Reshaping a nanobody against a transthyretin-like protein

The starting design was a 125-residue nanobody that had no reliably predicted position on its target, a transthyretin-like family-containing protein from Strongyloididae. Every structure described here, and every gain, loss or tie, is a computational estimate rather than a measurement. Residues are numbered sequentially along each chain, not by an antibody scheme.

Target sequence: MFFHLSKIIFLSISFTLTYCCSATSSKNVYSTGVKGIVTCNGTPAKNVKVQIYDKNAIGKDTEISYGFSDEKGRFGIRGNEKVVIGNFNPYYAITHNCNNDNQICKRKFTNEINKKYIEKNTRSYDVYDAGVIELAPKRSNELRDCSV

Starting nanobody: QVQLVESGGGLVQTGGSLRLSCAASGRTFILSEIGWFRQAPGKEREFVSSINLIVDSMFYANSVKGRFTISRDNAKNTVYLQMNSLKAEDTAVYYCAALGKNHSGFEYPNWYAYWGQGTQVTVSS

Modelled complex:
């Protein structure tokens, strides 16, 4: 009788451990997002590229998401990344041609995503609402993006 | 090719509950996210909820947050929308929709590549 009971206990423990490990496969996942409306001289700007990056201390920053504005200038993107070691430091980038004389290079700028809109291991979260972003003004951190 | 088939719609009283199902078939490995949109008569199609198929993160429109729950069955390629505390303003055709890999535009229907036929939900007083 004891041997049969011990076998049942061992099988039960093994099954439980296997099942528990499978159920935790989504650990160490960071999530963030940004939405808004882009305008050029007050008019909705279509096909404006928006990206979310995770800033790396060493090497190239990691692109975790991208998307484009629609005909009403609306965009909304989310990014997720599994980060076992290190920090998650997200920012968003906007690449566009508003008031751009250069046919080769586009205008690009970045903004940080507030820590309030960074979630870890959550199954539900809000995204950062950047509001209306007018693209015409030159920003102090503006770049030329010539990667065509 | 991907097909999405909704089910579970119907007539329900205010305060009641329904559970919608979206069964995905075909080349489902190309999908990154499945969500629900709804369209009431005379209105634009609006976002309801979505679930990321890679990390299981979930997103809800403010109008349904706390009342609706999105989930999926990992074995069946099926996404569920549990709708509780239903109100008259929840009356609409509900559509299942899916994003392919490396696409984002979660609140806006123009970026969803695959759509179901829709299922009617009617909430009566």
């Amino acid at each position: 009788m004891f041997f049969h009971l011990s076998k049942i206990i061992f099988l039960s423990i093994s099954f439980t451990l296997t099942y528990c490990c499978s159920a935790t496969s989504s650990k160490n996942v960071y999530s963030t997002g940004v939405k808004g409306i882009v305008t050029c001289n007050g008019t909705p700007a279509k096909n404006v590229k928006v990206q979310i990056y995770d800033k790396n201390a060493i090497g190239k920053d990691t692109e975790i998401s991208y998307g484009f504005s629609d005909e009403k200038g609306r965009f909304g993107i989310r990014g997720n990344e599994k980060v076992v070691i290190g920090n998650f430091n997200p920012y968003y980038a906007i690449t566009h041609n508003c008031n751009n004389d250069n046919q080769i290079c586009k205008r690009k700028f970045t903004n940080e995503i507030n820590k309030k809109y960074i979630e870890k291991n959550t199954r539900s979260y809000d995204v950062y609402d950047a509001g209306v972003i007018e693209l015409a003004p030159k920003r102090s951190n503006e770049l030329r993006d010539c990667s065509v | 090719q991907v097909q999405l088939v909704e089910s579970g719609g119907g007539l329900v009283q205010t305060g009641g509950s329904l559970r919608l199902s979206c069964a995905a078939s075909g080349r489902t490995f190309i999908l990154s996210e499945i969500g629900w949109f709804r369209q009431a008569p005379g209105k634009e199609r609006e976002f309801v909820s979505s679930i990321n198929l890679i990390v299981d993160s979930m997103f809800y429109a403010n109008s349904v947050k706390g009342r609706f729950t999105i989930s999926r069955d990992n074995a069946k390629n099926t996404v569920y929308l549990q709708m509780n505390s239903l109100k008259a303003e929840d009356t609409a055709v509900y559509y299942c929709a899916a994003l392919g890999k490396n696409h984002s535009g979660f609140e806006y229907p123009n970026w969803y590549a695959y759509w179901g036929q829709g299922t009617q939900v009617t909430v009566s007083s």

The first round made V55L+S57I in the binder's CDR2, where neither original residue had contacts that could be assigned. According to the prediction, the pair made the binder no better or worse at holding the target. The larger hydrophobic side chains left its position unresolved, and the starting design remained the current lead.

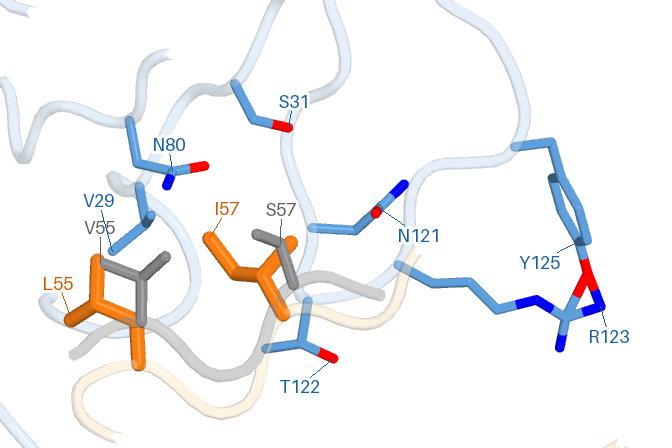
V55L+S57I near target V29, S31, N80 and Y125, with old side chains in gray, new ones in orange and target residues in blue. Only one of the repeated predictions is pictured each time, with dashes for its possible hydrogen bonds; only those that persist from model to model count as bonds in the text.

The second round made E107L in CDR3, replacing a glutamate that likewise had no defined partner. Predicted affinity rose sharply, and the variant became the current lead. The binder now settled into a definite position, with L107 against target K35 and G76. Leucine probably suited this spot because a lysine's hydrocarbon stem and a glycine's exposed backbone offer a surface for nonpolar packing.

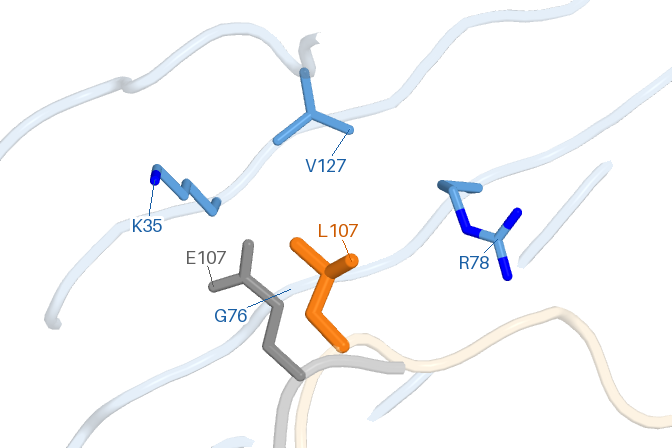
E107L with target K35, G76, R78 and V127.

Next came L107I+W111F, changing that leucine and a CDR3 tryptophan that rested on target F68. The variant's modelled grip was looser than before, and it was dropped. I107 still touched target K35 and G76, while F111 lay against target D70 instead of F68. Either isoleucine's different branching or the lost aromatic contact could have been responsible.

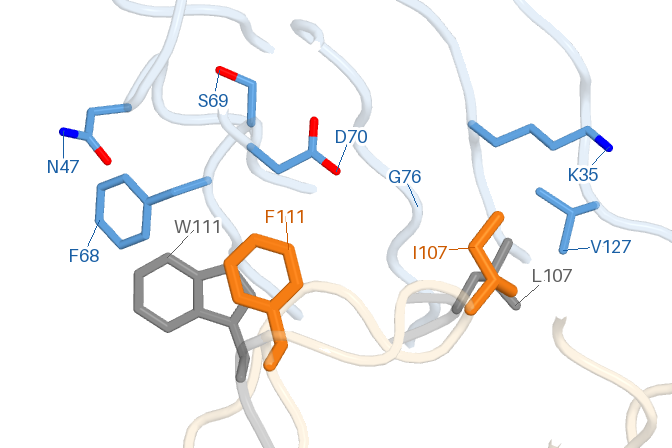
L107I+W111F with target K35, F68, D70 and G76.

L107W+N110Y put aromatic rings in place of the leucine on target K35 and G76 and an asparagine that only grazed target D70. The variant was predicted to perform far worse than the current lead. It could no longer be placed reliably, perhaps because one or both rings were too bulky.

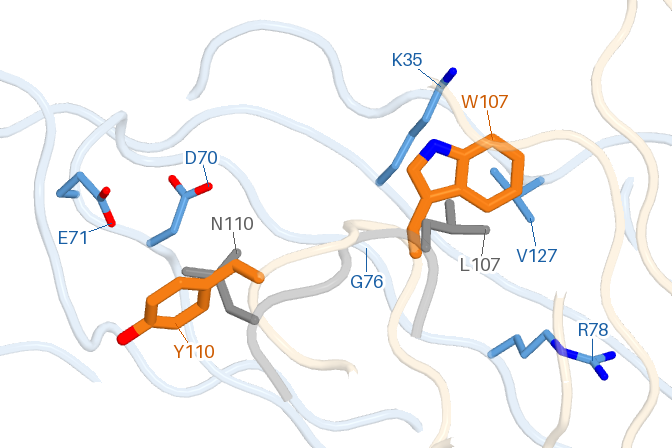
L107W+N110Y with target K35, D70 and G76.

The fifth round changed the same asparagine, at the edge of target D70, through N110T alone. With this substitution, the binder was expected to hold the target about as firmly, and the current lead stood. Threonine also just brushed D70; binder W111 gained contact with that aspartate, while binder V55 left target V29. Either small polar residue seemed adequate here.

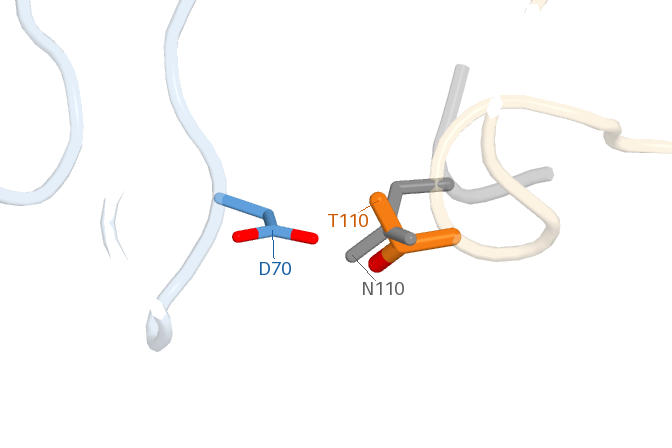
N110T with target D70.

M58T altered a CDR2 methionine whose backbone was hydrogen bonded to those of target T122 and S124. In its presence, predicted binding appeared diminished, and it was not kept. The binder shifted, and T58 paired with the backbone of target Y125 instead. Threonine's branch close to the main chain may have favored a different alignment in this design.

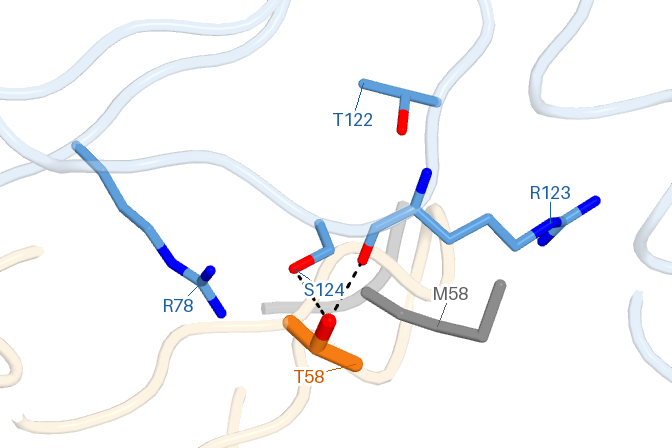
M58T with target T122, R123 and S124.

S50W+S104A replaced two binder serines: S50 in CDR2 hydrogen bonded to target R78, and S104 in CDR3 touched and hydrogen bonded to target S65. According to the prediction, the pair made the binder much worse at holding the target. No dependable placement remained. Both hydroxyl groups were gone and a large ring had arrived near the target's arginine, any of which might have mattered.

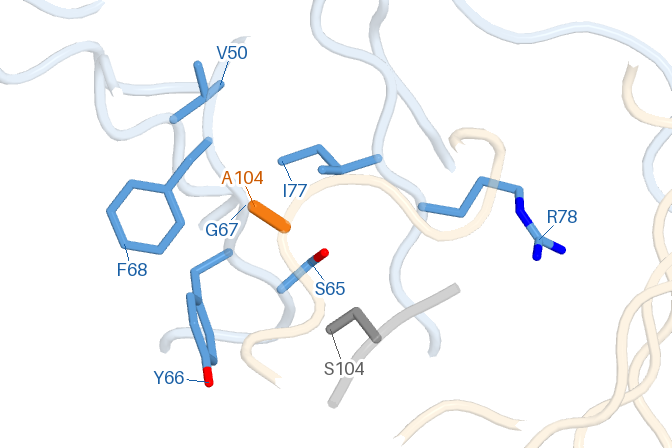
S104A, with the variant laid onto the earlier design's pose, beside target S65, Y66 and R78.

The eighth round made S104Y+G105Q, changing the serine on target S65 and a glycine that scarcely reached target G76 and I77. Computed affinity went up substantially, and both substitutions entered the current lead. The binder repositioned, with Y104 lying on target S65 and Y66 and forming a backbone hydrogen bond with target R78. Q105 covered target G67 and I77 and hydrogen bonded to the backbone of target F68.

Elsewhere, binder S57 and M58 gained contacts around target S124 and Y125, while binder E44 lost a salt bridge to target R74. The larger CDR3 side chains plausibly filled space over the target's strands, though their separate contributions were unknown.

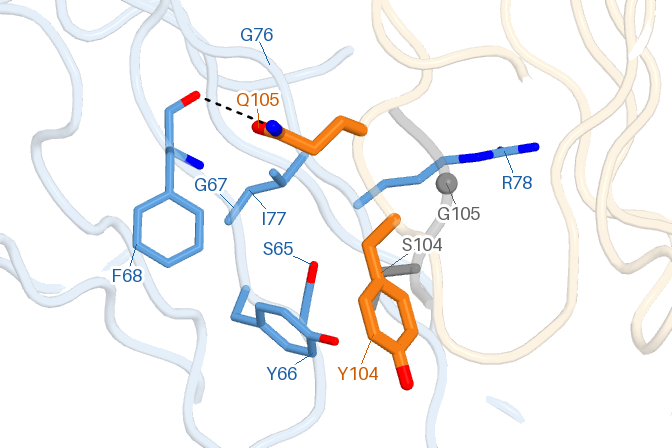
S104Y+G105Q with target S65, Y66, G67, F68, I77 and R78.

N52Q+I54T changed a CDR2 asparagine just within reach of target R78 and N80, and an isoleucine with no consistent contact. The predicted grip was no tighter or looser, so the current lead was retained. The longer Q52 packed against R78 and hydrogen bonded to N80, while T54 found no steady partner. Binder S57 lost its contact with target Y125, which may have offset the gains.

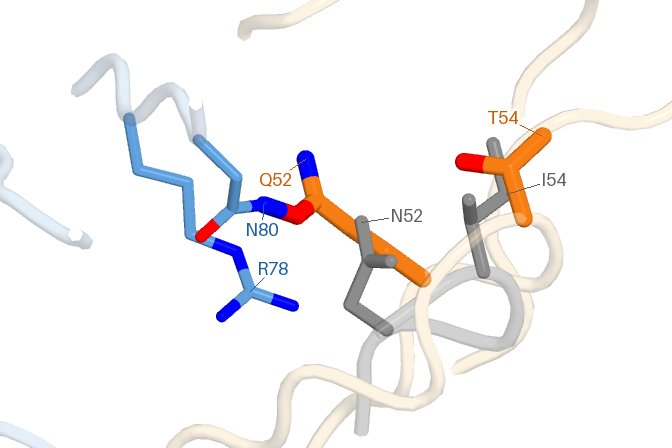
N52Q+I54T with target R78 and N80.

The tenth round made S50F+F106L. Binder S50 now only skimmed target R78, whereas CDR3 residue F106 packed against target G76, I77, R78 and V127 and shared a backbone hydrogen bond with G76. In the calculation, the variant performed far below the current lead and lost its defined position. Shrinking such a well-surrounded side chain could explain this, but so could an aromatic at 50, a feature shared with the unsuccessful seventh round.

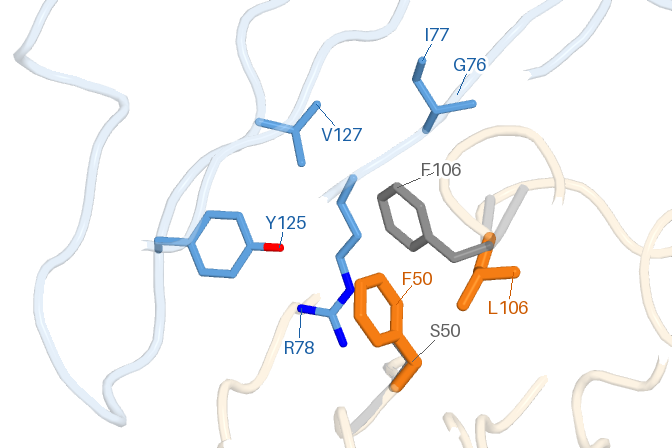
S50F+F106L, with the variant laid onto the earlier design's pose, beside target G76, I77, R78 and V127.

S57I was then tested alone, replacing a serine that lay on target Y125 and had a backbone hydrogen bond to target R78. With it, the binder was predicted to hold the target less firmly, and the serine stayed. I57 touched target S31 and T122 in place of the former partners, suggesting that a branched hydrophobic group fitted poorly in this polar corner.

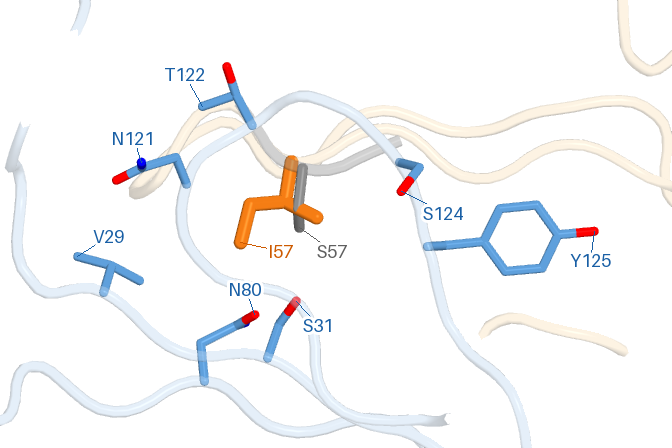
S57I with target S31, T122 and Y125.

N52I+W111F changed the asparagine bordering target R78 and N80 and the tryptophan on target F68. In the presence of the pair, modelled binding appeared enhanced, and this became the current lead. I52 packed against target R78 and Y125, and F111 against target D70. In CDR1, binder S32 gained a hydrogen bond to R78 and binder E33 packed against it, while binder S57 hydrogen bonded to target S31. Losses included a salt bridge between binder E44 and target K72.

Isoleucine may have supplied a nonpolar surface for the arginine's stem and the tyrosine ring. W111F had also appeared in the weaker third-round variant, but neither substitution was tested alone, so the gain belonged to the pair.

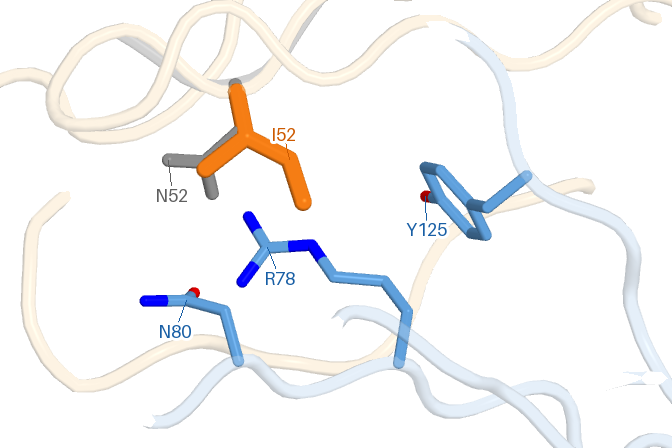
N52I, with the old binder laid onto the new pose, beside target R78, N80 and Y125.

V55L+M58T altered a valine on target V29 and N80 and the methionine, which now packed against target R123 and made backbone hydrogen bonds with R123 and Y125. According to the prediction, the binder became far worse at holding the target, and the pair was discarded. L55 kept only N80, T58 kept only Y125, and binder I52 came away from Y125. The two changes together seemed to unseat CDR2.

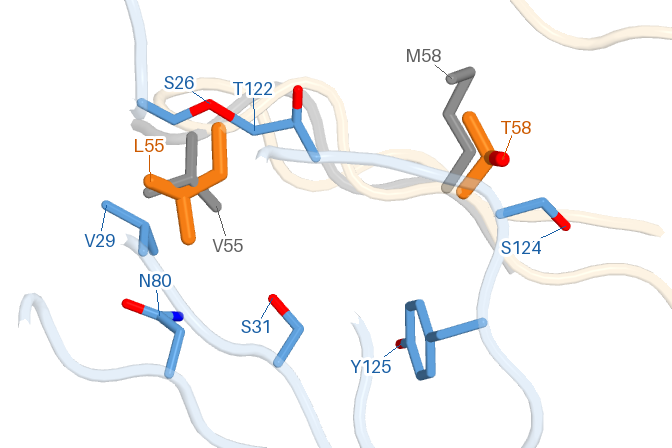
V55L+M58T with target V29, N80 and Y125.

E33D shortened the CDR1 glutamate that packed against target R78 and formed a salt bridge with it. Estimated affinity stayed level, and the current lead was unchanged. Aspartate kept the salt bridge, although the packing and the hydrogen bond from binder S32 to R78 were lost. Charge probably mattered more here than length, with new contacts by binder E44, Y104 and Q105 perhaps compensating.

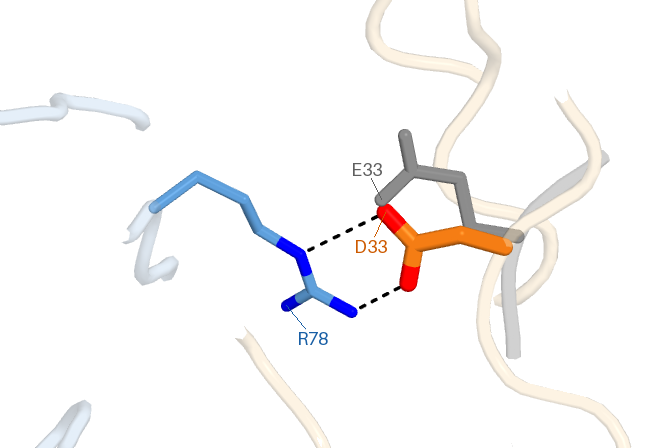
E33D with target R78.

E33D+M58T combined changes to the glutamate on target R78 and the methionine along target R123 and Y125. The computed grip was about as tight as before, and neither was adopted. D33 retained the salt bridge and T58 the backbone bond to Y125, while binder L107 and Y108 regained contact with target G76 and F75, respectively. Threonine at 58 was therefore tolerable in some settings, for reasons the contacts did not make clear.

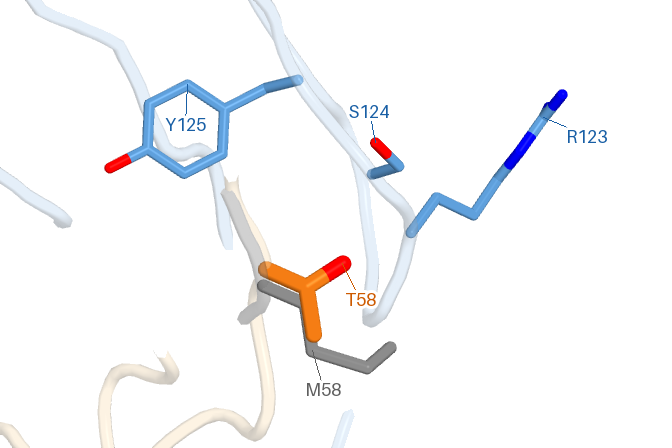
M58T with target R123, S124 and Y125.

L31I+S57I changed a CDR1 leucine with no lasting target contact and the serine that hydrogen bonded to target S31 and rested on target Y125. The variant was predicted to perform worse than the current lead and was set aside. Binder I31 remained uninvolved, while I57 touched target S31, N80 and Y125 but lacked the hydroxyl for that hydrogen bond. The eleventh round pointed to S57I as the likelier cause.

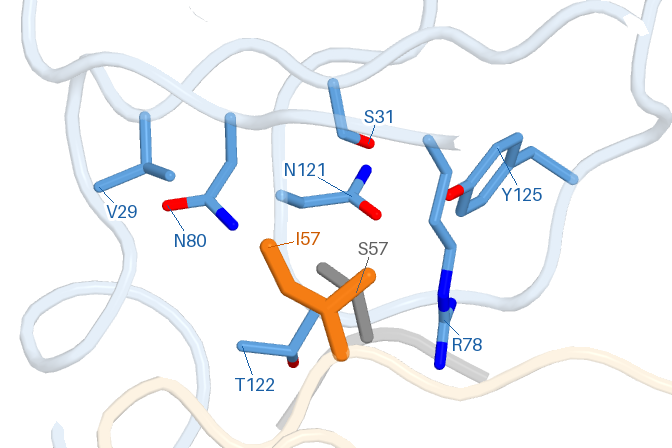
S57I with target S31, N80 and Y125.

F106H replaced the phenylalanine seated on target G76, I77, R78 and V127. With histidine there, the binder was modelled to hold the target far less firmly, so phenylalanine was kept. The binder shifted, H106 touched only I77 and R78, and the backbone bond to G76 disappeared. Binder S32 and E33 also lost R78. A smaller, more polar ring apparently could not anchor the loop on this largely nonpolar patch.

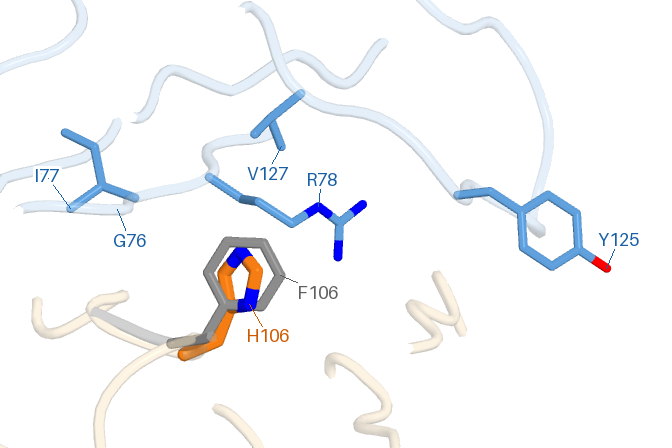
F106H with target G76, I77, R78 and V127.

L107K+Y108W changed the leucine against target K35 and the adjoining tyrosine against target R74. In their presence, predicted binding appeared greatly diminished, and the binder had no trustworthy position. Lysine would have faced a like charge and tryptophan may have been too large, but the effects could not be separated.

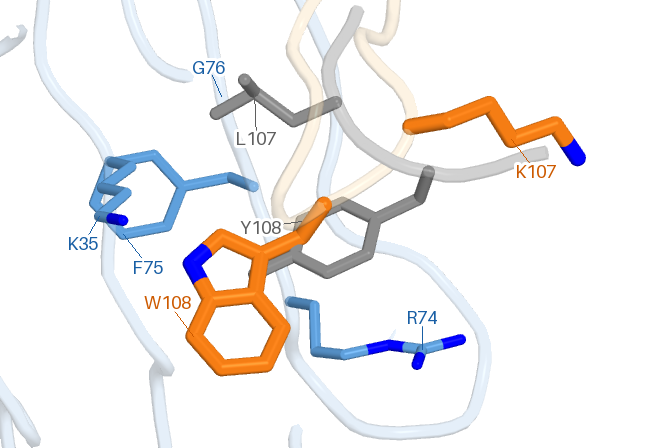
L107K+Y108W with target K35, R74, F75 and G76.

The best design overall came from the twelfth round and carried N52I, S104Y, G105Q, E107L and W111F. It had a confidently modelled interface and was predicted to bind far better than the starting nanobody.

Final nanobody: QVQLVESGGGLVQTGGSLRLSCAASGRTFILSEIGWFRQAPGKEREFVSSIILIVDSMFYANSVKGRFTISRDNAKNTVYLQMNSLKAEDTAVYYCAALGKNHYQFLYPNFYAYWGQGTQVTVSS

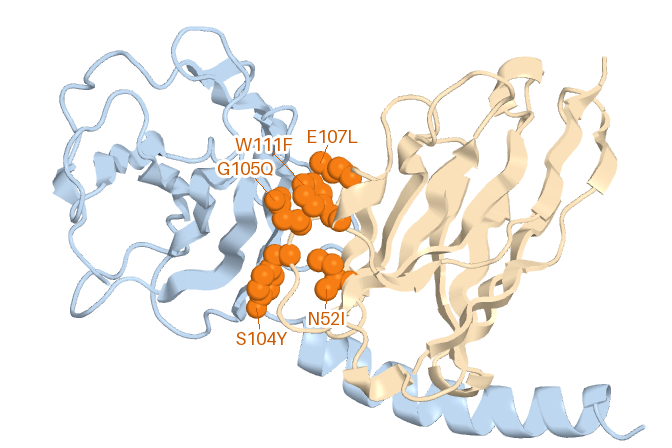
The final complex, with the target in pale blue, the binder in pale orange and side chains that differ from the start as orange spheres.

The predictions favored a CDR3 laid across the target strands spanning S65 to D70 and R74 to R78. At its center they preferred phenylalanine at binder position 106, with tyrosine at 104 and glutamine at 105 as a pair providing packing and hydrogen bonds, and leucine at 107 against target K35. Binder Y108, N110 and F111 extended the interface to target R74 and D70.

Around target R78, the favored arrangement was an acidic residue at binder position 33 and isoleucine at 52, the latter adopted together with F111. In CDR2, valine at 55, serine at 57 and methionine at 58 were the safest choices. Binder F59 lay along target Y125 to V127, and framework K65 formed a salt bridge with target D126.

The predictions argued most directly against histidine at binder position 106 and, once the binder had a defined position, isoleucine at 57. Threonine at 58 was unreliable. Aromatics at 50, leucine at 106, and tryptophan or lysine at 107 also warranted caution, although each was seen only alongside another substitution.